Reshaping a nanobody against 6-phosphogluconolactonase

The starting design was a 120-residue nanobody that could not be placed reliably on its target, a Streptomyces 6-phosphogluconolactonase. All structures and binding outcomes here came from computation, not experiment.

Target: MRFDLVHLGLGPDGHTASLVPRDPVLEVSDRLVALTTPYMGHQRMTLTYPALARAQQVLWLITGADKREPLSRLVAGDRSIPAGRVEAAASLVLADAAAGQGPARVDAQSPARP

Starting binder: DVQLVESGGGLVQPGGSLRLSCAASGDIFGIDTFGWYRQAPGKQRELVATIYSSGSTNYADSVKGRFTISRDNAKNTVYLQMNSLRPEDTAVYYCNAKRYLGPYVYLMYWGQGTLVTVSS

A model of the two together, with the target as the first chain:
């Protein structure tokens, strides 16, 4: 089974889907869907990294100034955040101006475009 | 769509040289930058070198004077010539490509990586 395109958001802590930092779900490798540990009495269902790796393309939709830092890390391929561990050979990043004007611009040498 | 395939990694002695290749295929028209990144075990992925469509280049301080990024447009291949290799250069090296569609809108592509080990 393979997906053509997966739409993902980005949390201020660098999570995507319900792949939250420090949750054992980040290490699930044998299932496409898994439950997170409970938070305040509730578990969440999430696609796992193996499931996301079946996507041919990933679309990142990212808005808000609180996303500046994790967006720059995502663009740099930083695997220390959950979103950076999504293994997509191709992605499209759609960010608003608030998210795109971050102080941590790892790819700051991007060419100017008219 | 664009695919990036790295090659040329391997085991090399300190002081040695390797040339990495990144072959680009598919709809490569309009790629604005190619870059080499590396990730050592337990560390964040870091930018090593960038080549822009203008031909301009940029390097991380840790590799300046030792590494050279270049591009062969006829072969759609980007190279990283690595000289005077040190054990600290041991990492998986990844090719990256970006096409900018607007100020905050871009397509981004990664290869699967090639391992470079610098050891006696």
């Amino acid at each position: 089974m393979r997906f053509d395109l997966v739409h993902l958001g980005l949390g201020p802590d660098g999570h995507t889907a319900s792949l939250v930092p420090r949750d054992p779900v980040l290490e699930v490798s044998d299932r496409l869907v898994a439950l997170t540990t409970p938070y305040m009495g509730h578990q969440r269902m999430t696609l796992t990294y193996p499931a996301l790796a079946r996507a041919q393309q990933v679309l990142w939709l990212i808005t808000g100034a609180d996303k500046r830092e994790p967006l720059s890390r995502l663009v740099a391929g930083d695997r220390s955040i959950p979103a950076g561990r999504v293994e997509a050979a191709a992605s499209l990043v759609l960010a608003d101006a608030a998210a795109g004007q971050g102080p941590a611009r790892v790819d700051a040498q991007s060419p100017a475009r008219p | 769509d664009v695919q990036l395939v790295e090659s040329g990694g391997g085991l090399v002695q300190p002081g040695g040289s390797l040339r990495l290749s990144c072959a680009a295929s598919g709809d490569i028209f309009g790629i604005d930058t190619f870059g080499w990144y590396r990730q050592a075990p337990g560390k964040q992925r870091e930018l090593v070198a960038t080549i822009y469509s203008s031909g301009s280049t940029n390097y991380a301080d840790s590799v300046k004077g030792r590494f050279t990024i270049s591009r062969d447009n006829a072969k759609n291949t980007v190279y990283l010539q690595m000289n005077s290799l040190r054990p600290e250069d041991t990492a998986v090296y990844y090719c990256n490509a970006k096409r900018y569609l607007g100020p905050y809108v871009y397509l981004m592509y990664w290869g699967q990586g090639t391992l470079v080990t610098v050891s006696s």

Residues are numbered sequentially along each chain, not by an antibody scheme. Each variant was made from, and compared with, the best design so far, called the reference.

The sequence containing V105→N, in CDR3, was predicted to bind more tightly. A defined pose emerged, with N105 resting against target strand residue L94 and hydrogen-bonding to the backbone of target A95. Valine's side chain cannot form that bond, which may have helped anchor the loop. This variant became the reference.

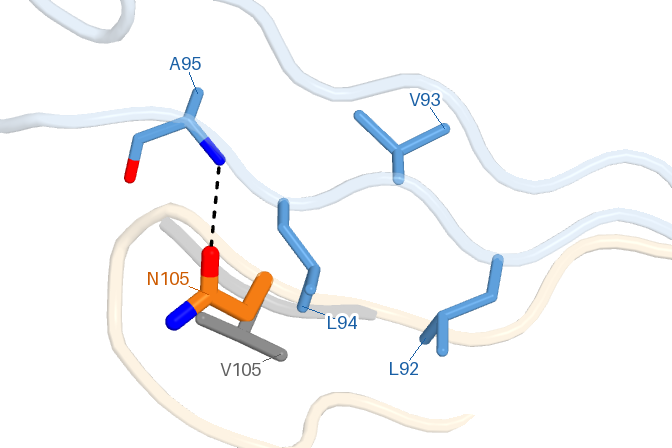
V105→N beside target L92 to A95, with the old side chain gray, the new one orange and target residues blue. The close-ups each come from a single predicted structure, whose polar contacts are dashed; the text follows the consensus of the predictions, so the two can differ.

When P103→W, Y106→F and L107→W were made in CDR3, modelled binding improved. W103 only grazed the target, giving up proline's backbone bond to target R105. F106 kept tyrosine's packing against target V75 and V93 and its backbone bond to V93. W107 reached beyond target L92 to Q57 and S91. That broader coverage plausibly helped, although no swap was isolated. All three were carried forward.

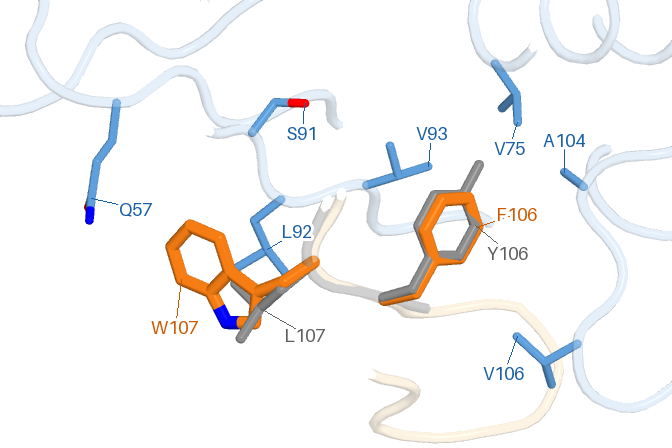
Y106→F and L107→W among target Q57, V75, S91, L92 and V93.

Introducing M108→L in CDR3 left predicted affinity about the same. Leucine retained the backbone bond to target S91 but lost contact with target helix residue V75, while binder Q44 gained a hydrogen bond to target S80, perhaps compensating. The reference kept methionine.

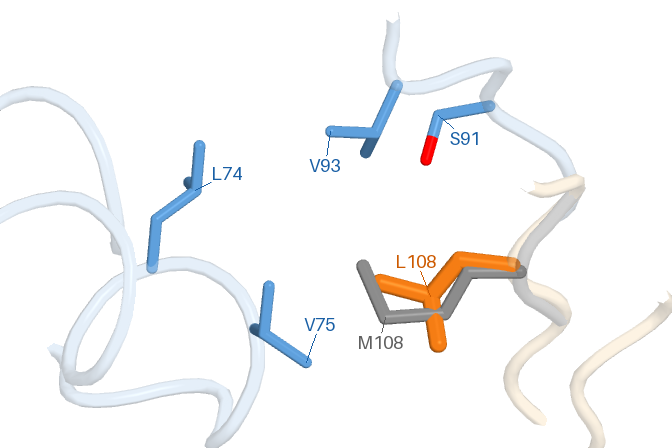
M108→L beside target L74, V75, S91 and V93.

With N105→Y, the computed association seemed to deteriorate. Tyrosine still lay against target L94 but lacked the hydrogen bond to A95, suggesting that asparagine's short amide supplied something packing alone could not. N105 stayed.

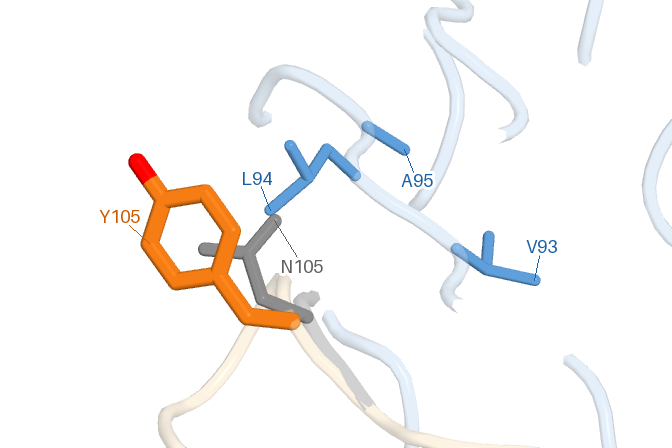
N105→Y beside target V93, L94 and A95.

The variant W103→Y, N105→V and W107→I was predicted to bind far more loosely than the reference. It had no reliable pose from which to read contacts. The starting design had shared both that difficulty and V105, pointing toward the loss of asparagine, though the other swaps may have contributed.

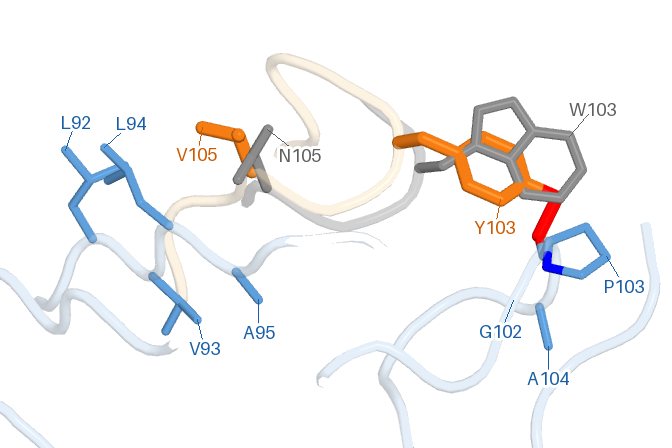
W103→Y and N105→V near target L92 to A95 and G102 to A104.

The sequence containing Y100→A, F106→L and Y109→R, all in CDR3, bound far more loosely in the model. A100, like tyrosine, only brushed the target; L106 still met target V75 and V93, and R109 still met target A90. However, the pose shifted, separating binder W107 from target Q57 and binder Q44 from target D78, and breaking binder Y104's backbone bond to target A95. No single swap could be blamed.

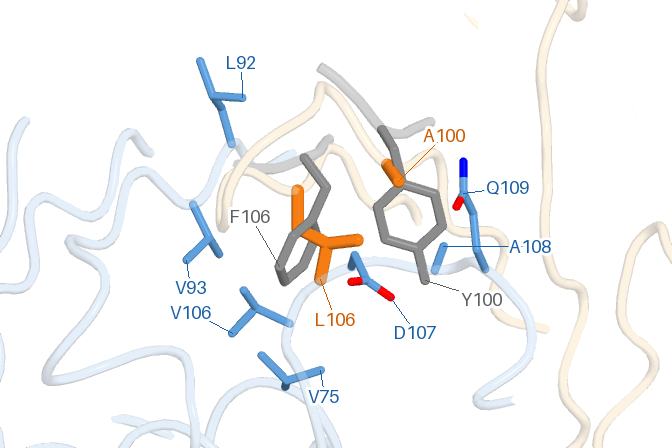
F106→L and Y100→A near target V75, V93, V106, D107 and Q109.

When N58→L, F106→Q and Y109→F were made, predicted binding worsened. Position 58, in CDR2, remained without a steady contact, and the other two kept their partners. Despite gains elsewhere, binder Y104 lost its bond to target A95 and binder W110 left target A76. Polar glutamine may have suited the target's two valines less well than phenylalanine.

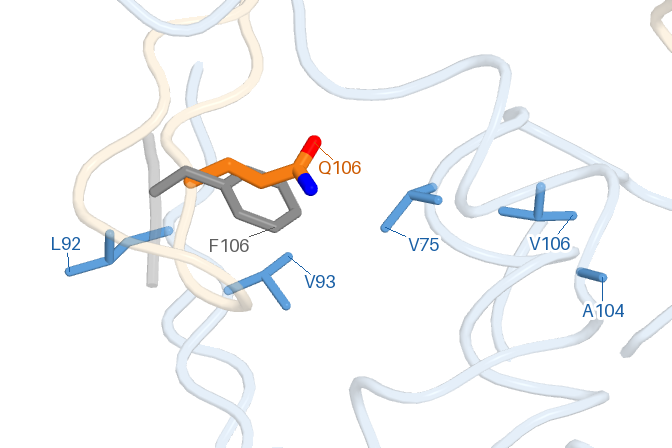
F106→Q beside target V75, L92 and V93.

Introducing S54→D in CDR2 left computed affinity essentially unchanged, and the reference stood. Neither side chain steadily touched the target. Binder Y104 again lost its bond to target A95, so that loss alone was unlikely to explain the earlier setbacks.

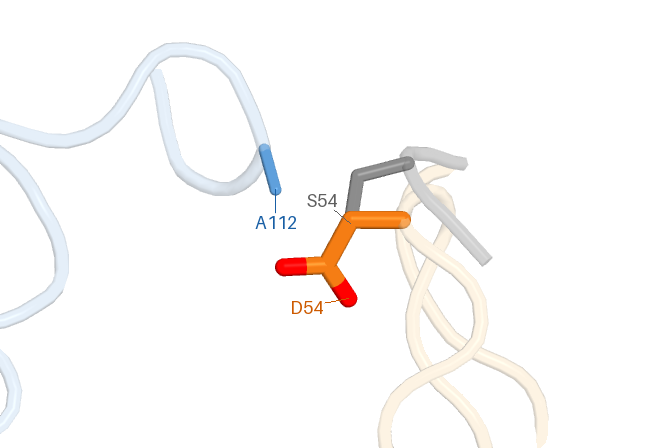
S54→D shown with target A112.

With Y52→F, Y100→M and F106→P, the modelled association deteriorated sharply, leaving no dependable pose. In the reference, CDR2 residue Y52 had touched target Q109, and F106 had paired its backbone with target V93. Proline lacks a backbone amide hydrogen and fits strands poorly, making it the likeliest, though unproven, cause.

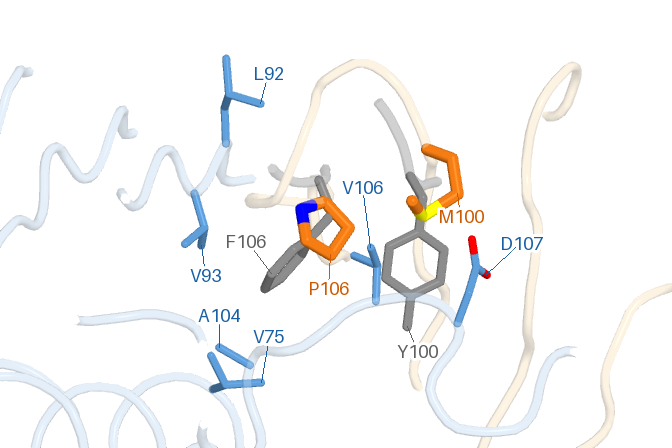
F106→P and Y100→M laid onto the reference pose, near target V75, V93 and D107.

The CDR3 variant Y104→M was predicted to be on par with the reference and was not adopted. Tyrosine had spread across target A95, D96, A97, G100 and R105. Methionine touched target L71 and G100 and kept the backbone bond to A95, while binder W103 gained target P114. The ring itself therefore appeared dispensable.

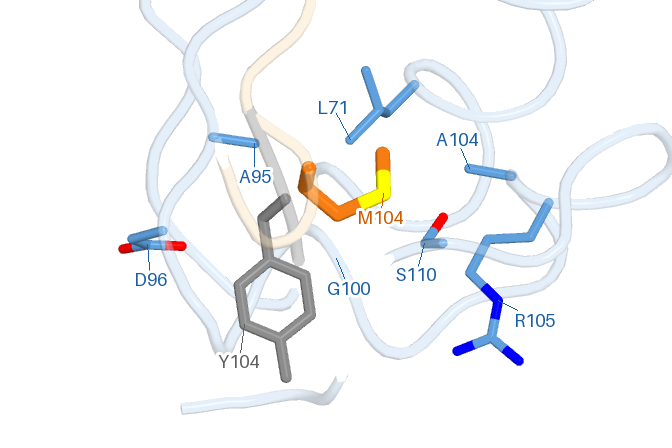
Y104→M among target L71, A95, D96, G100 and R105.

The sequence containing G102→S bound with much the same predicted tightness. Neither residue at this CDR3 position made a lasting target contact, and the reference kept glycine.

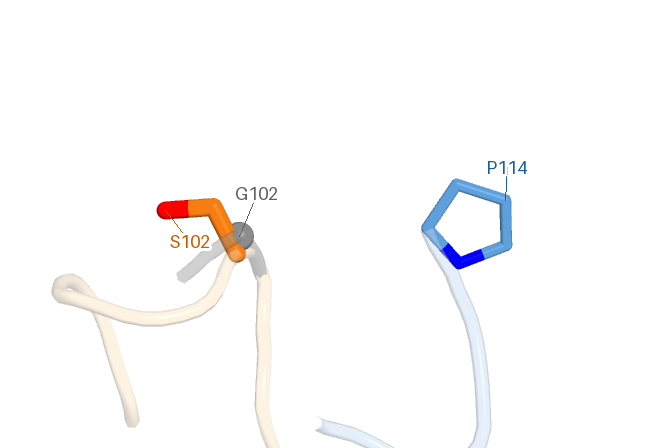
G102→S shown with target P114.

When Y100→L, F106→Y and Y109→N were made, the binder was expected to bind worse. L100 gained packing against target A104, and Y106 preserved phenylalanine's contacts, but N109 only skimmed target A89 and A90. Losing tyrosine's broad contact with A90 may have mattered, as may adding a hydroxyl near the target's valines.

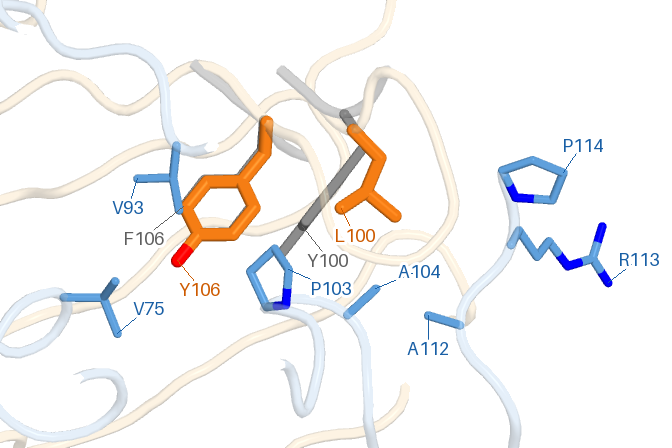
F106→Y and Y100→L near target V75, V93, P103 and A104.

Introducing N58→T, Y104→W and M108→W greatly decreased predicted affinity. T58 made no steady contact. W104 exchanged tyrosine's wide footprint for packing and a hydrogen bond at target G100, while W108 spread over target L74, V75, S91 and V93. Binder framework residues Q44, R45 and W110 lost target D78, G77 and A76, respectively. The bulky rings may have gained local contacts at the expense of overall fit.

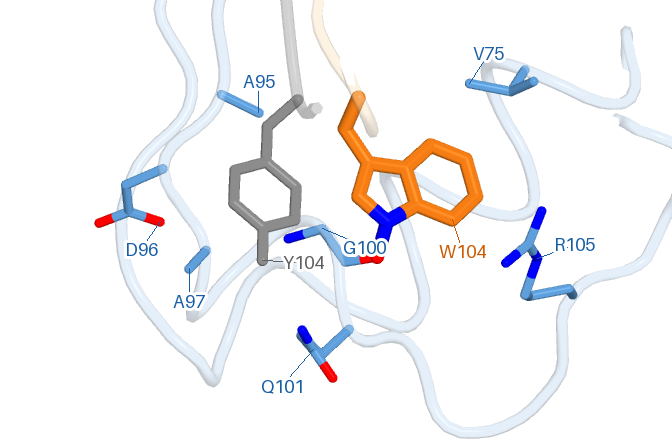
Y104→W near target A95, D96, A97, G100 and R105.

With Y100→F, L101→I and Y109→E, the computed association seemed much weaker. F100 had no steady partner, and CDR3 position 101 remained a glancing contact. E109 still met target A90, but binder M108 lost target V75 and binder Q44 moved from target D78 to S80. A charge beside nonpolar A90 may have been costly, as with arginine earlier, though neither was tested alone.

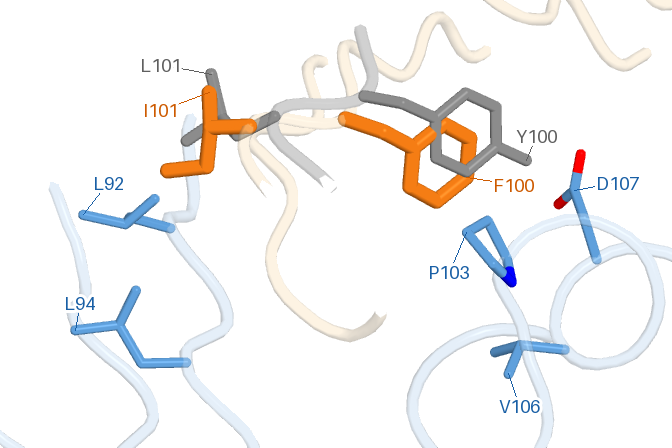
Y100→F and L101→I near target L92, L94 and D107.

The variant N58→S, W103→L and M108→H was predicted to be looser than the reference. S58 had no steady contact, L103 settled against target R105, and H108 kept methionine's contacts while adding a hydrogen bond to the backbone of target V75. These contacts did not explain the decline.

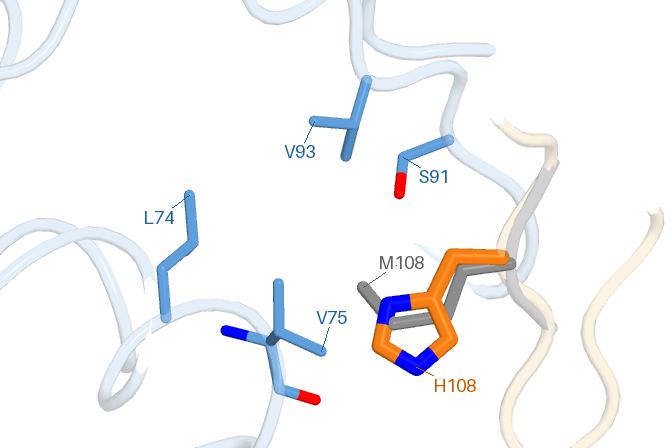
M108→H beside target L74, V75, S91 and V93.

The sequence containing S54→D, G102→S and M108→L was predicted to bind more tightly. D54 made no steady contact, S102 brushed target P111, and L108 retained both the packing against target V75 and the backbone bond to S91. The pose shifted, bringing binder Y52, Y100 and W103 against target R105, P103 and G102, respectively. Each swap had been neutral alone, so the benefit apparently came from their combination, perhaps through this repositioning. All three were kept.

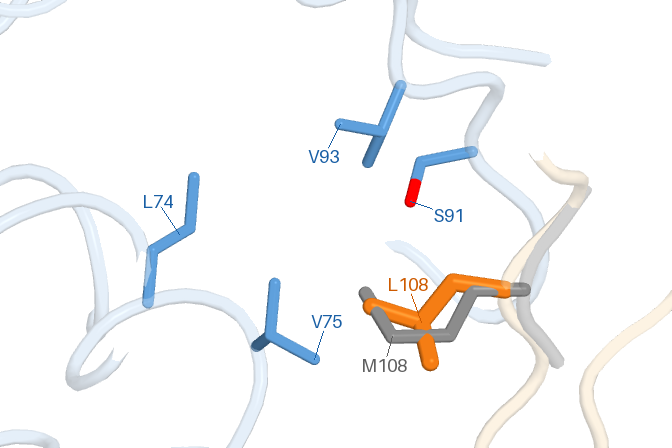
M108→L, within the combined variant, beside target L74, V75, S91 and V93.

That variant was the best overall, carrying S54→D, G102→S, P103→W, V105→N, Y106→F, L107→W and M108→L. Its predicted binding was far better than the start's, although confidence in its interface was only moderate.

Final binder: DVQLVESGGGLVQPGGSLRLSCAASGDIFGIDTFGWYRQAPGKQRELVATIYSDGSTNYADSVKGRFTISRDNAKNTVYLQMNSLRPEDTAVYYCNAKRYLSWYNFWLYWGQGTLVTVSS

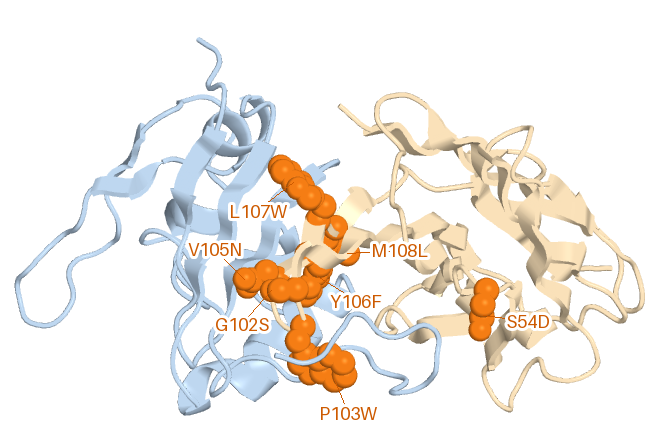
The final complex, with the target pale blue, the binder pale orange and side chains that differ from the start as orange spheres.

The predictions favored a binder running along the target's strand, with backbone bonds from binder F106, L108 and W110 to target V93, S91 and A89. The clearest side-chain preference was asparagine at binder position 105, bonding to target A95. Around it, they favored nonpolar F106 and L108 against target V75, broad W107 across target Q57, S91 and L92, and Y109 against target A90. Binder W103 and Y104 covered the target's C-terminal loop, with methionine tolerated at 104, while framework Y37, R45 and W110 rested on target A76 and G77. The predictions argued against valine or tyrosine at binder position 105. Less certainly, since these swaps came in groups, they disfavored proline or polar residues at 106, charges at 109, and tryptophan at both 104 and 108.